Target, phytanoyl-CoA dioxygenase: MEFPIFQVSLQHYSIRNWEEKKKPLLDKIPTGDYTDFMAYQRDLAVPPYLDELSDCVEEEIAHFQQSYPCPVVITNAWTETARQYDYHPVHQHGATGFSAILYLKFSPQCHEATKFYSPFNDPATGDLLEYQPFVKEGDLVIFPSYLLHEGPMNKSKEERTIVSFNIMGEDSFNAYNAGAQR

Starting binder, a nanobody: EVQLVESGGGLVQPGGSLRLSCAASGVTGGPIVMGWFRQAPGKGREFVATHFNVLLTSRTNYADSVKGRFTISRDNAGNSVYLQMNSLRAEDTAVYYCLFASAGPSPSGFFYGYWGQGTQVTVSS

A model of the two together, with the target as the first chain:
């Protein structure tokens, strides 16, 4: 008799009313650089598109919240726009909480979705298991922040734009800063 | 660079009130998280109150020991956070520190946060 003992889940949404939500959000995305990841954090500023992002994902985050046992908040957001041959190497976003990716400009004909790696090896081959979701423009994926993932190289001439953000538990933040030292 | 200055501490009798203030310079707009923590002599730093300023909700959290007595608030225009402390008790004696933070994604899970130098609150007869 065989049982699953540990499970890792990815949540996948298609944003409701995407056609109405895309342009207000896209019009606020900074242009020119691959990412605005570090643009706001040092000065404790918020991204100029945070209102538009919040409106865009509100229903889907409310649904996600129903499956999570304590209150959560969107804490930080950034964008990545991959031009031809841009990629984002394998990384993770930390041990706790969840991360999300919204596919803002994305064409399945020429772009690849984020590739995820299992925290467990395949016992037959020793390889990390891989997962790459089937997404379309306007899809939102939410995953545990500890999952290793990468932005595959964009080989096309069409720009690929995502908006990423973190979701954290309020209690986790408070506990960390009570024990954390500067 | 971001700098935080606390004020409003002092000596007060049990049952009294104090209002702590924390003013930030070098911030642009409002930070995502503002909070108060305290450290009593010989003890570790403990959580007092936080305010999460995020677009889906604005939320406040309090330590159980201060619920109903302390209130955190902010000045949206001035980048300041306040702690109204009522019904003070001897066990509230501590150095109070404010925190302004932006929780950001990081490979190592770091938060970008700034702490003030602290203000002493002493509650004694």
């Amino acid at each position: 008799m065989e049982f699953p003992i540990f499970q890792v889940s990815l949540q996948h949404y298609s944003i409701r009313n995407w056609e109405e939500k895309k342009k207000p959000l896209l019009d606020k995305i900074p242009t020119g650089d691959y990412t605005d990841f570090m643009a706001y954090q040092r000065d404790l500023a918020v991204p100029p598109y945070l209102d538009e992002l919040s409106d865009c994902v509100e229903e889907e985050i409310a649904h996600f919240q129903q499956s999570y046992p304590c209150p959560v908040v969107i804490t930080n957001a950034w964008t990545e726009t991959a031009r031809q041959y841009d990629y984002h190497p394998v990384h993770q976003h930390g041990a706790t909480g969840f991360s999300a990716i919204l596919y803002l400009k994305f064409s399945p004909q020429c772009h690849e979705a984020t590739k995820f790696y299992s925290p467990f090896n395949d016992p037959a081959t020793g390889d990390l298991l891989e997962y790459q979701p089937f997404v379309k423009e306007g899809d939102l994926v939410i995953f545990p922040s500890y999952l290793l993932h990468e932005g595959p190289m964009n080989k096309s001439k069409e720009e690929r734009t995502i908006v990423s953000f973190n979701i954290m538990g309020e209690d986790s933040f408070n506990a960390y800063n009570a024990g954390a030292q500067r | 660079e971001v700098q935080l200055v606390e004020s409003g501490g002092g000596l007060v009798q049990p049952g009294g009130s104090l209002r702590l203030s924390c003013a930030a310079s070098g911030v642009t707009g409002g930070p995502i998280v503002m909070g108060w923590f305290r450290q009593a002599p010989g003890k570790g730093r403990e959580f007092v109150a936080t305010h999460f300023n995020v677009l889906l909700t604005s939320r406040t959290n309090y330590a159980d020991s201060v619920k109903g007595r302390f209130t955190i608030s902010r000045d949206n225009a001035g980048n300041s956070v306040y702690l109204q402390m009522n019904s003070l008790r001897a066990e509230d004696t501590a150095v109070y520190y404010c925190l302004f933070a932006s929780a950001g994604p990081s490979p190592s899970g770091f938060f970008y946060g700034y702490w003030g130098q602290g203000t002493q609150v002493t509650v004694s007869s």

The site spans target helices bearing Leu50 to Ile61 and Glu170 to Ala178, a strand from Val72 to Trp78, and neighbouring loops. Numbering runs sequentially along each chain, not by an antibody scheme. Every structure and binding effect here is computed, not measured. Each candidate makes replacements in the reference, the best nanobody so far.

## Candidate 1

Pro31 in CDR1 grazes target Leu44, and Thr50 in CDR2 packs against and hydrogen-bonds to target Asn174. What comes of serine in place of each?

The candidate is a poorer predicted binder and is dropped. It has no reliable pose, so contacts cannot show whether the loss of proline's rigidity or threonine's methyl group matters.

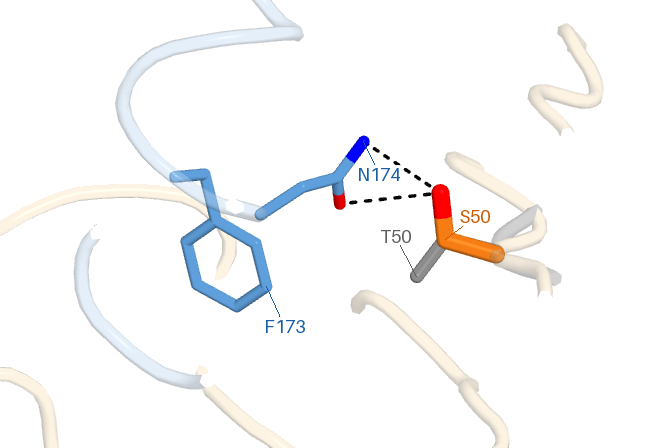
Serine in place of Thr50 near target Phe173 and Asn174, with the old side chain gray, the new one orange and target residues blue. The close-ups each come from a single predicted structure, whose polar contacts are dashed; the text counts only contacts that most of the models share.

## Candidate 2

In CDR3, Pro105 has no lasting contact, while Phe111 rests on target Tyr176. What about asparagine in place of Pro105 and alanine in place of Phe111?

Predicted binding is essentially unchanged, and the reference stays. Asn105 brushes target Met168 and Ala111 brushes target Gln41. A new backbone hydrogen bond from binder Ala103 to target Thr75 may offset the lost aromatic packing.

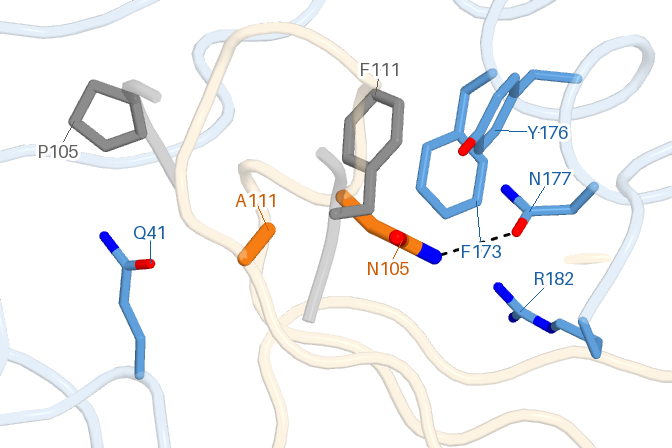
Asparagine in place of Pro105 and alanine in place of Phe111, near target Gln41 and Tyr176.

## Candidate 3

Thr57 in CDR2 only skims target Val73. What does arginine in place of Thr57 do?

The modelled interface holds about level, so the replacement is not kept. Arginine only just reaches target Glu58 and forms no salt bridge, suggesting a peripheral position.

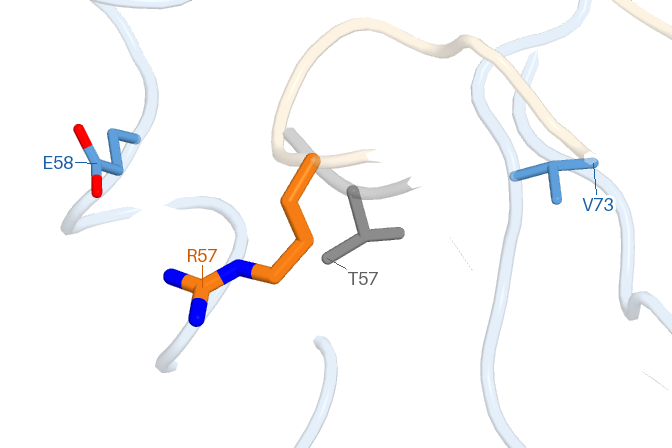
Arginine in place of Thr57, with target Glu58 and Val73.

## Candidate 4

Leu55 in CDR2 lies against target Leu50 and Ser54. How does tyrosine in place of Leu55 fare?

It makes little difference to predicted binding, and leucine stays. The ring packs on target Ile74 instead, apparently trading one contact for another of similar value.

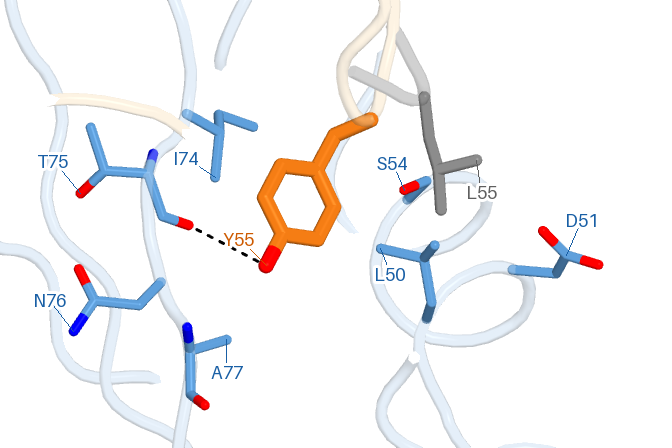
Tyrosine in place of Leu55, near target Leu50, Ser54 and Ile74.

## Candidate 5

Val33 in CDR1 touches target Phe173, and Leu56 in CDR2 touches target Ser54, Glu58, Ile61 and Ile74. What follows from alanine in place of Val33 and glycine in place of Leu56?

The pair is predicted to boost binding and becomes the reference. Ala33 still meets Phe173, while Gly56 hardly touches Ser54. Contacts do not explain the gain, though smaller residues may let the loops settle more comfortably.

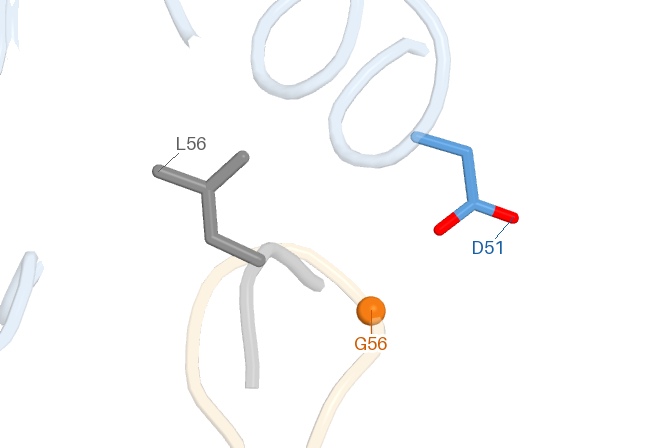
Glycine in place of Leu56, near target Asp51.

## Candidate 6

Arg59 in CDR2 forms a salt bridge with target Glu170 and a hydrogen bond to the backbone of target Val72. What happens with tyrosine in place of Arg59?

The modelled interface deteriorates sharply, and arginine stays. No dependable pose emerges, probably because tyrosine cannot reproduce the bonds of arginine's charged guanidinium group.

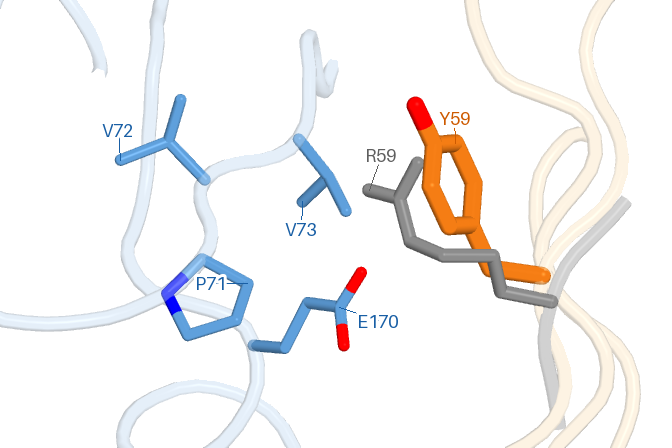
Tyrosine in place of Arg59, with target Pro71, Val72 and Glu170.

## Candidate 7

Phe52 in CDR2 packs against target Val73, Glu170 and Phe173, and Tyr112 in CDR3 against target Gln41. What about leucine in place of Phe52 and glycine in place of Tyr112?

This is a far poorer predicted binder, without a trustworthy pose, and is discarded. Losing either aromatic ring could be responsible.

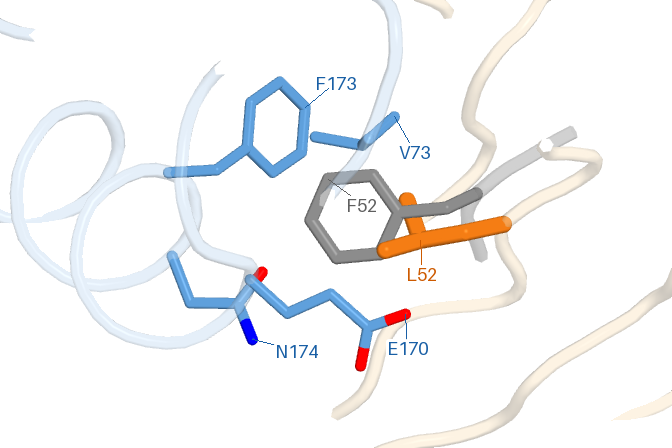
Leucine in place of Phe52, with target Val73, Glu170 and Phe173.

## Candidate 8

Gly109 in CDR3 makes no regular contact with the target. What does isoleucine in place of Gly109 bring?

The modelled interface improves, giving a new reference. The backbones of Ile109, Gly104 and Ser106 in the binder now hydrogen-bond to target Asn76. The branched side chain plausibly restricts a flexible loop to a shape suited to this strand.

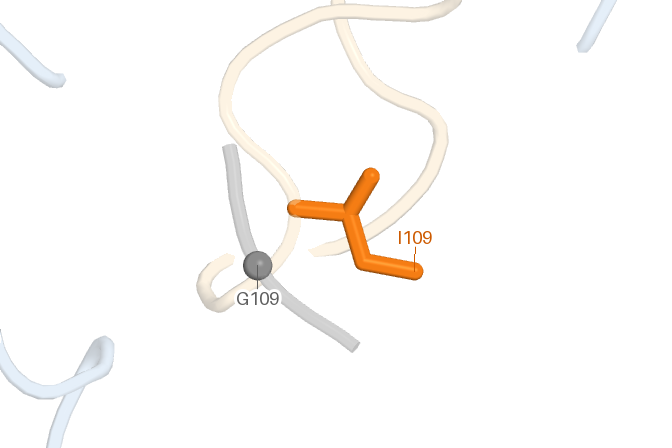
Isoleucine in place of Gly109, with no target residue near enough to draw.

## Candidate 9

Phe110 in CDR3 has a backbone hydrogen bond to target Thr75 and packs on that residue, Gly97, Asn166, Ile167 and Met168. What is the effect of proline in place of Phe110?

It is predicted to diminish binding and is set aside. Proline touches only Thr75 and Met168, and binder Ser106 loses its bond to target Asn76. In this loop arrangement, the ring's packing seems to go uncompensated.

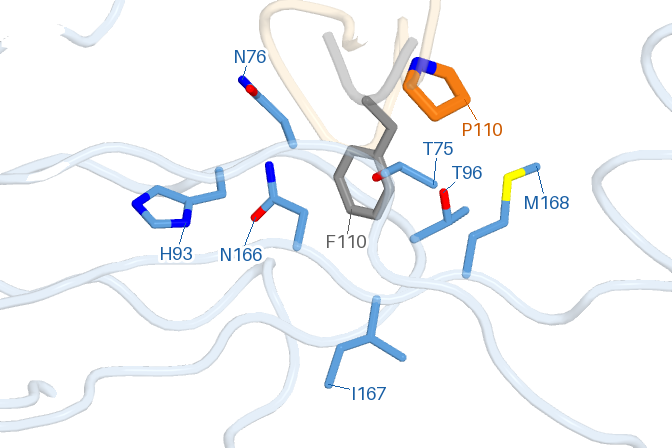
Proline in place of Phe110, near target Thr75, Asn166 and Met168.

## Candidate 10

Pro105 now rests on target Gln41, and Phe110 still lies between target Thr75 and Met168. What about alanine in place of Pro105 with proline in place of Phe110?

The result is a poorer predicted binder, so the reference holds. Ala105 keeps the Gln41 contact and Pro110 bonds to Thr75 through its backbone, but packs only on Met168. Binder Ile109 also loses its bond to target Asn76, so alanine apparently offers no rescue.

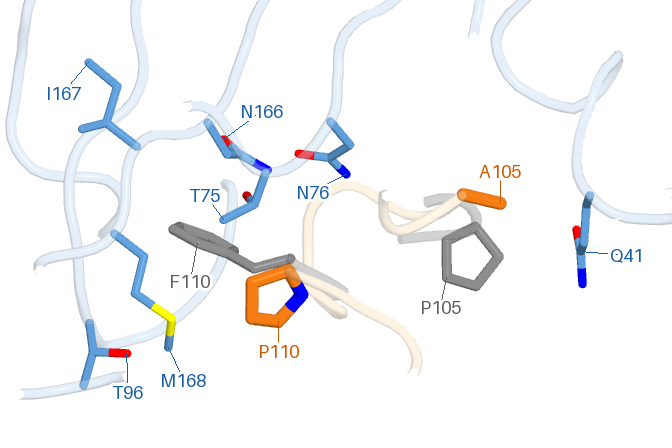
Proline in place of Phe110 and alanine in place of Pro105, with target Gln41, Thr75 and Met168.

## Candidate 11

With Phe52 against target Val73, Glu170 and Phe173, and Pro105 against target Gln41, what comes of arginine in place of Phe52 and aspartate in place of Pro105?

The pair is predicted to diminish binding greatly and is dropped, having no convincing pose. Both candidates lacking Phe52 fare badly, suggesting that this patch favors its ring, although each carries a second replacement.

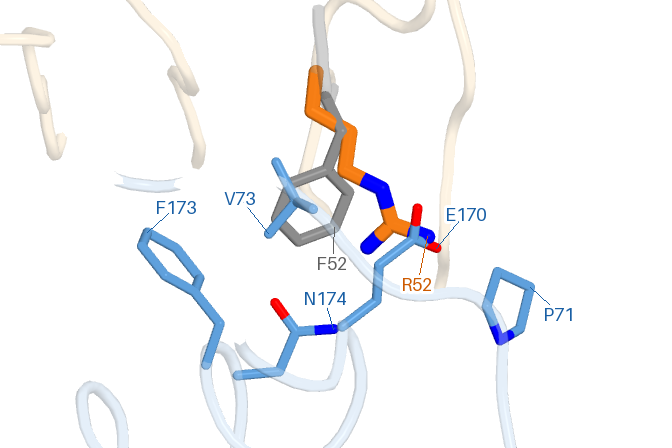
Arginine in place of Phe52, overlaid on the earlier pose, with target Val73, Glu170 and Phe173.

## Candidate 12

Val54 in CDR2 touches target Val73. Pro107 in CDR3 packs on target Phe37, Trp78 and His93, with a backbone bond to target Asn166. How do methionine in place of Val54 and leucine in place of Pro107 fare?

The modelled interface deteriorates, and neither is kept. The old contacts persist, while Met54 adds target Ile74 and Leu107 adds target His91. Contacts therefore do not explain the decline, though extra bulk or lost rigidity might.

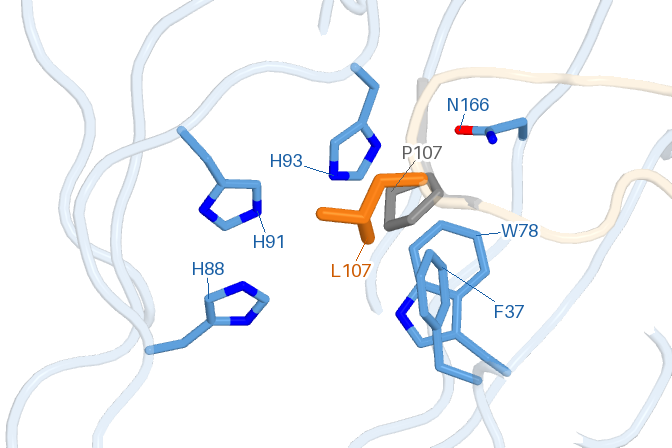
Leucine in place of Pro107, among target Phe37, Trp78, His91 and His93.

## Candidate 13

Val54 touches target Val73, Gly104 bonds through its backbone to target Asn76, and Phe110 packs around target Thr75 and Met168. What about threonine in place of Val54, serine in place of Gly104 and proline in place of Phe110?

Together they give a better predicted binder, which becomes the reference. Ser104 makes backbone-to-backbone hydrogen bonds with target Thr75 and Ala77, Pro110 retains only the Thr75 bond, and Thr54 lightly touches Val73 and Ile74. Since Pro110 alone is unfavorable, the gain probably needs one or both partners, perhaps through CDR3 pairing with the strand.

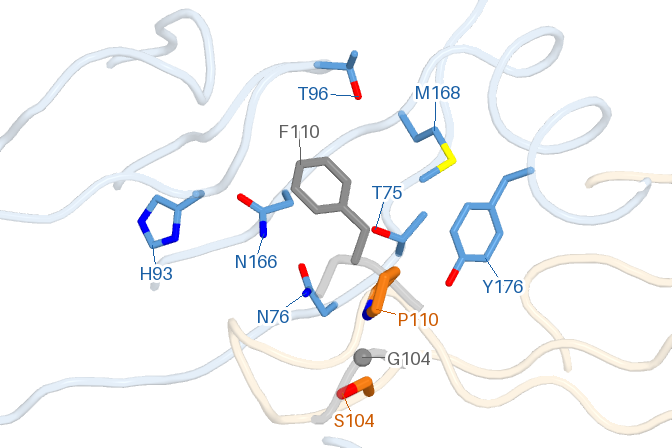
Proline in place of Phe110 and serine in place of Gly104, near target Thr75, Asn76 and Met168.

## Candidate 14

Arg59 packs on target Pro71 and Glu170 and keeps its salt bridge to the latter. What does lysine in place of Arg59 do?

The modelled interface deteriorates severely, so arginine remains. Lysine holds no lasting contact despite its positive charge. Arginine's longer reach and broad hydrogen-bonding tip appear to matter.

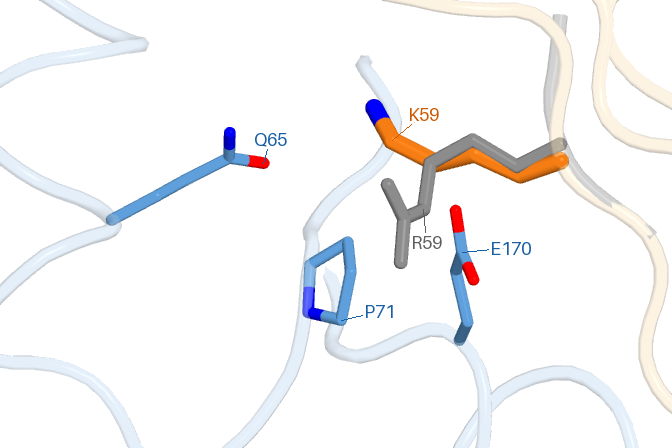
Lysine in place of Arg59, with target Gln65, Pro71 and Glu170.

## Candidate 15

Pro31 has no stable contact, while Pro105 now lies on target Tyr40, Ala45 and Pro47. What follows from valine in place of Pro31 and alanine in place of Pro105?

The modelled interface improves, and both enter the reference. Val31 stays clear of the target. Ala105 packs on target Val46 and Pro47 and makes a backbone-to-backbone bond with Ala45. Unlike proline, alanine has a backbone NH to donate, which may help in this loop position, though Val31 could also contribute.

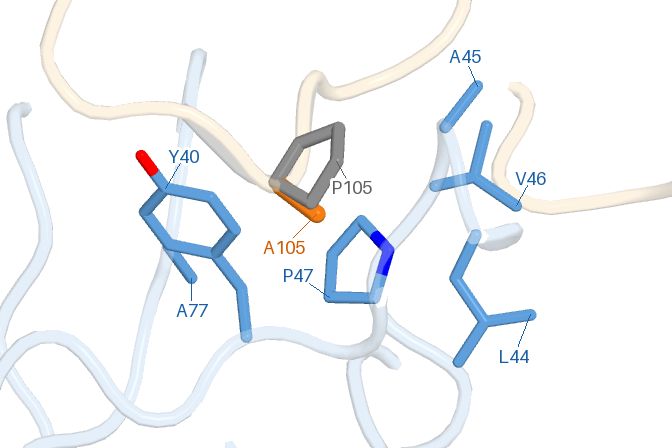
Alanine in place of Pro105, near target Ala45, Val46 and Pro47.

## Candidate 16

Gly56 now bonds through its backbone to target Glu58, and Ser104 pairs with target Thr75 and Ala77. What about leucine in place of Gly56 and glycine in place of Ser104?

Restoring these starting residues makes a much poorer predicted binder, and the reference stands. Leu56 rests on target Asp55, binder Leu55 leaves target Val72 and Val73, and Gly104 merely grazes Thr75 and Asn76. Both loops seem to lose their hold on the strand, but the two effects cannot be separated.

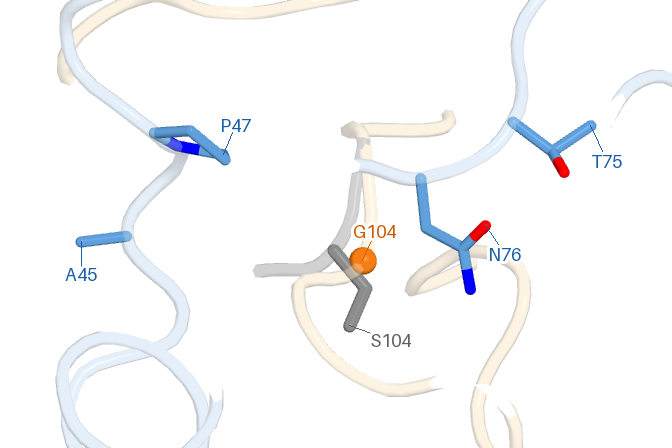
Glycine in place of Ser104, near target Thr75 and Asn76.

## The final design and its target

Candidate 15 is the best overall, a far better predicted binder than the start, with a confidently modelled interface. It carries the replacements Val31, Ala33, Thr54, Gly56, Ser104, Ala105, Ile109 and Pro110.

Final sequence: EVQLVESGGGLVQPGGSLRLSCAASGVTGGVIAMGWFRQAPGKGREFVATHFNTLGTSRTNYADSVKGRFTISRDNAGNSVYLQMNSLRAEDTAVYYCLFASASASPSIPFYGYWGQGTQVTVSS

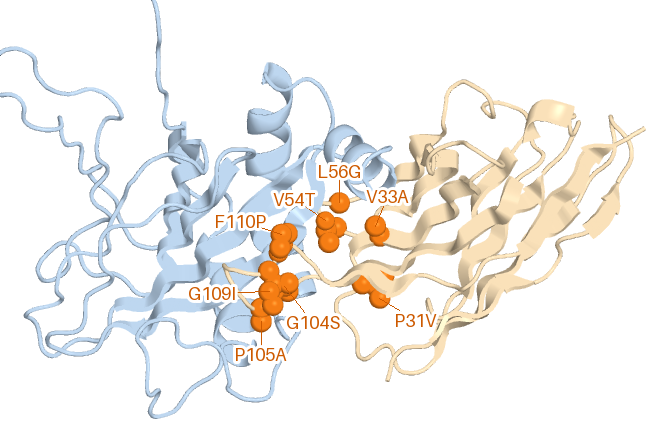
The final complex, target pale blue and binder pale orange, with side chains that differ from the start as orange spheres.

The predictions favor arginine at binder position 59 for target Glu170, and probably phenylalanine at 52 against target Val73 and Phe173. Binder Thr50 and Asn61 supply polar partners for target Asn174, while binder Leu55 and Phe111 provide hydrophobic packing, though both tolerate replacement in the starting design.

They also favor a CDR3 whose backbone bonds to target Thr75, Asn76, Ala77 and Ala45, with isoleucine at 109 and small residues, serine and alanine, at 104 and 105. Small residues also suit binder positions 33 and 56, at least together. The models argue against lysine or tyrosine at 59, added bulk at both 54 and 107, and proline at 110 without its accompanying replacements.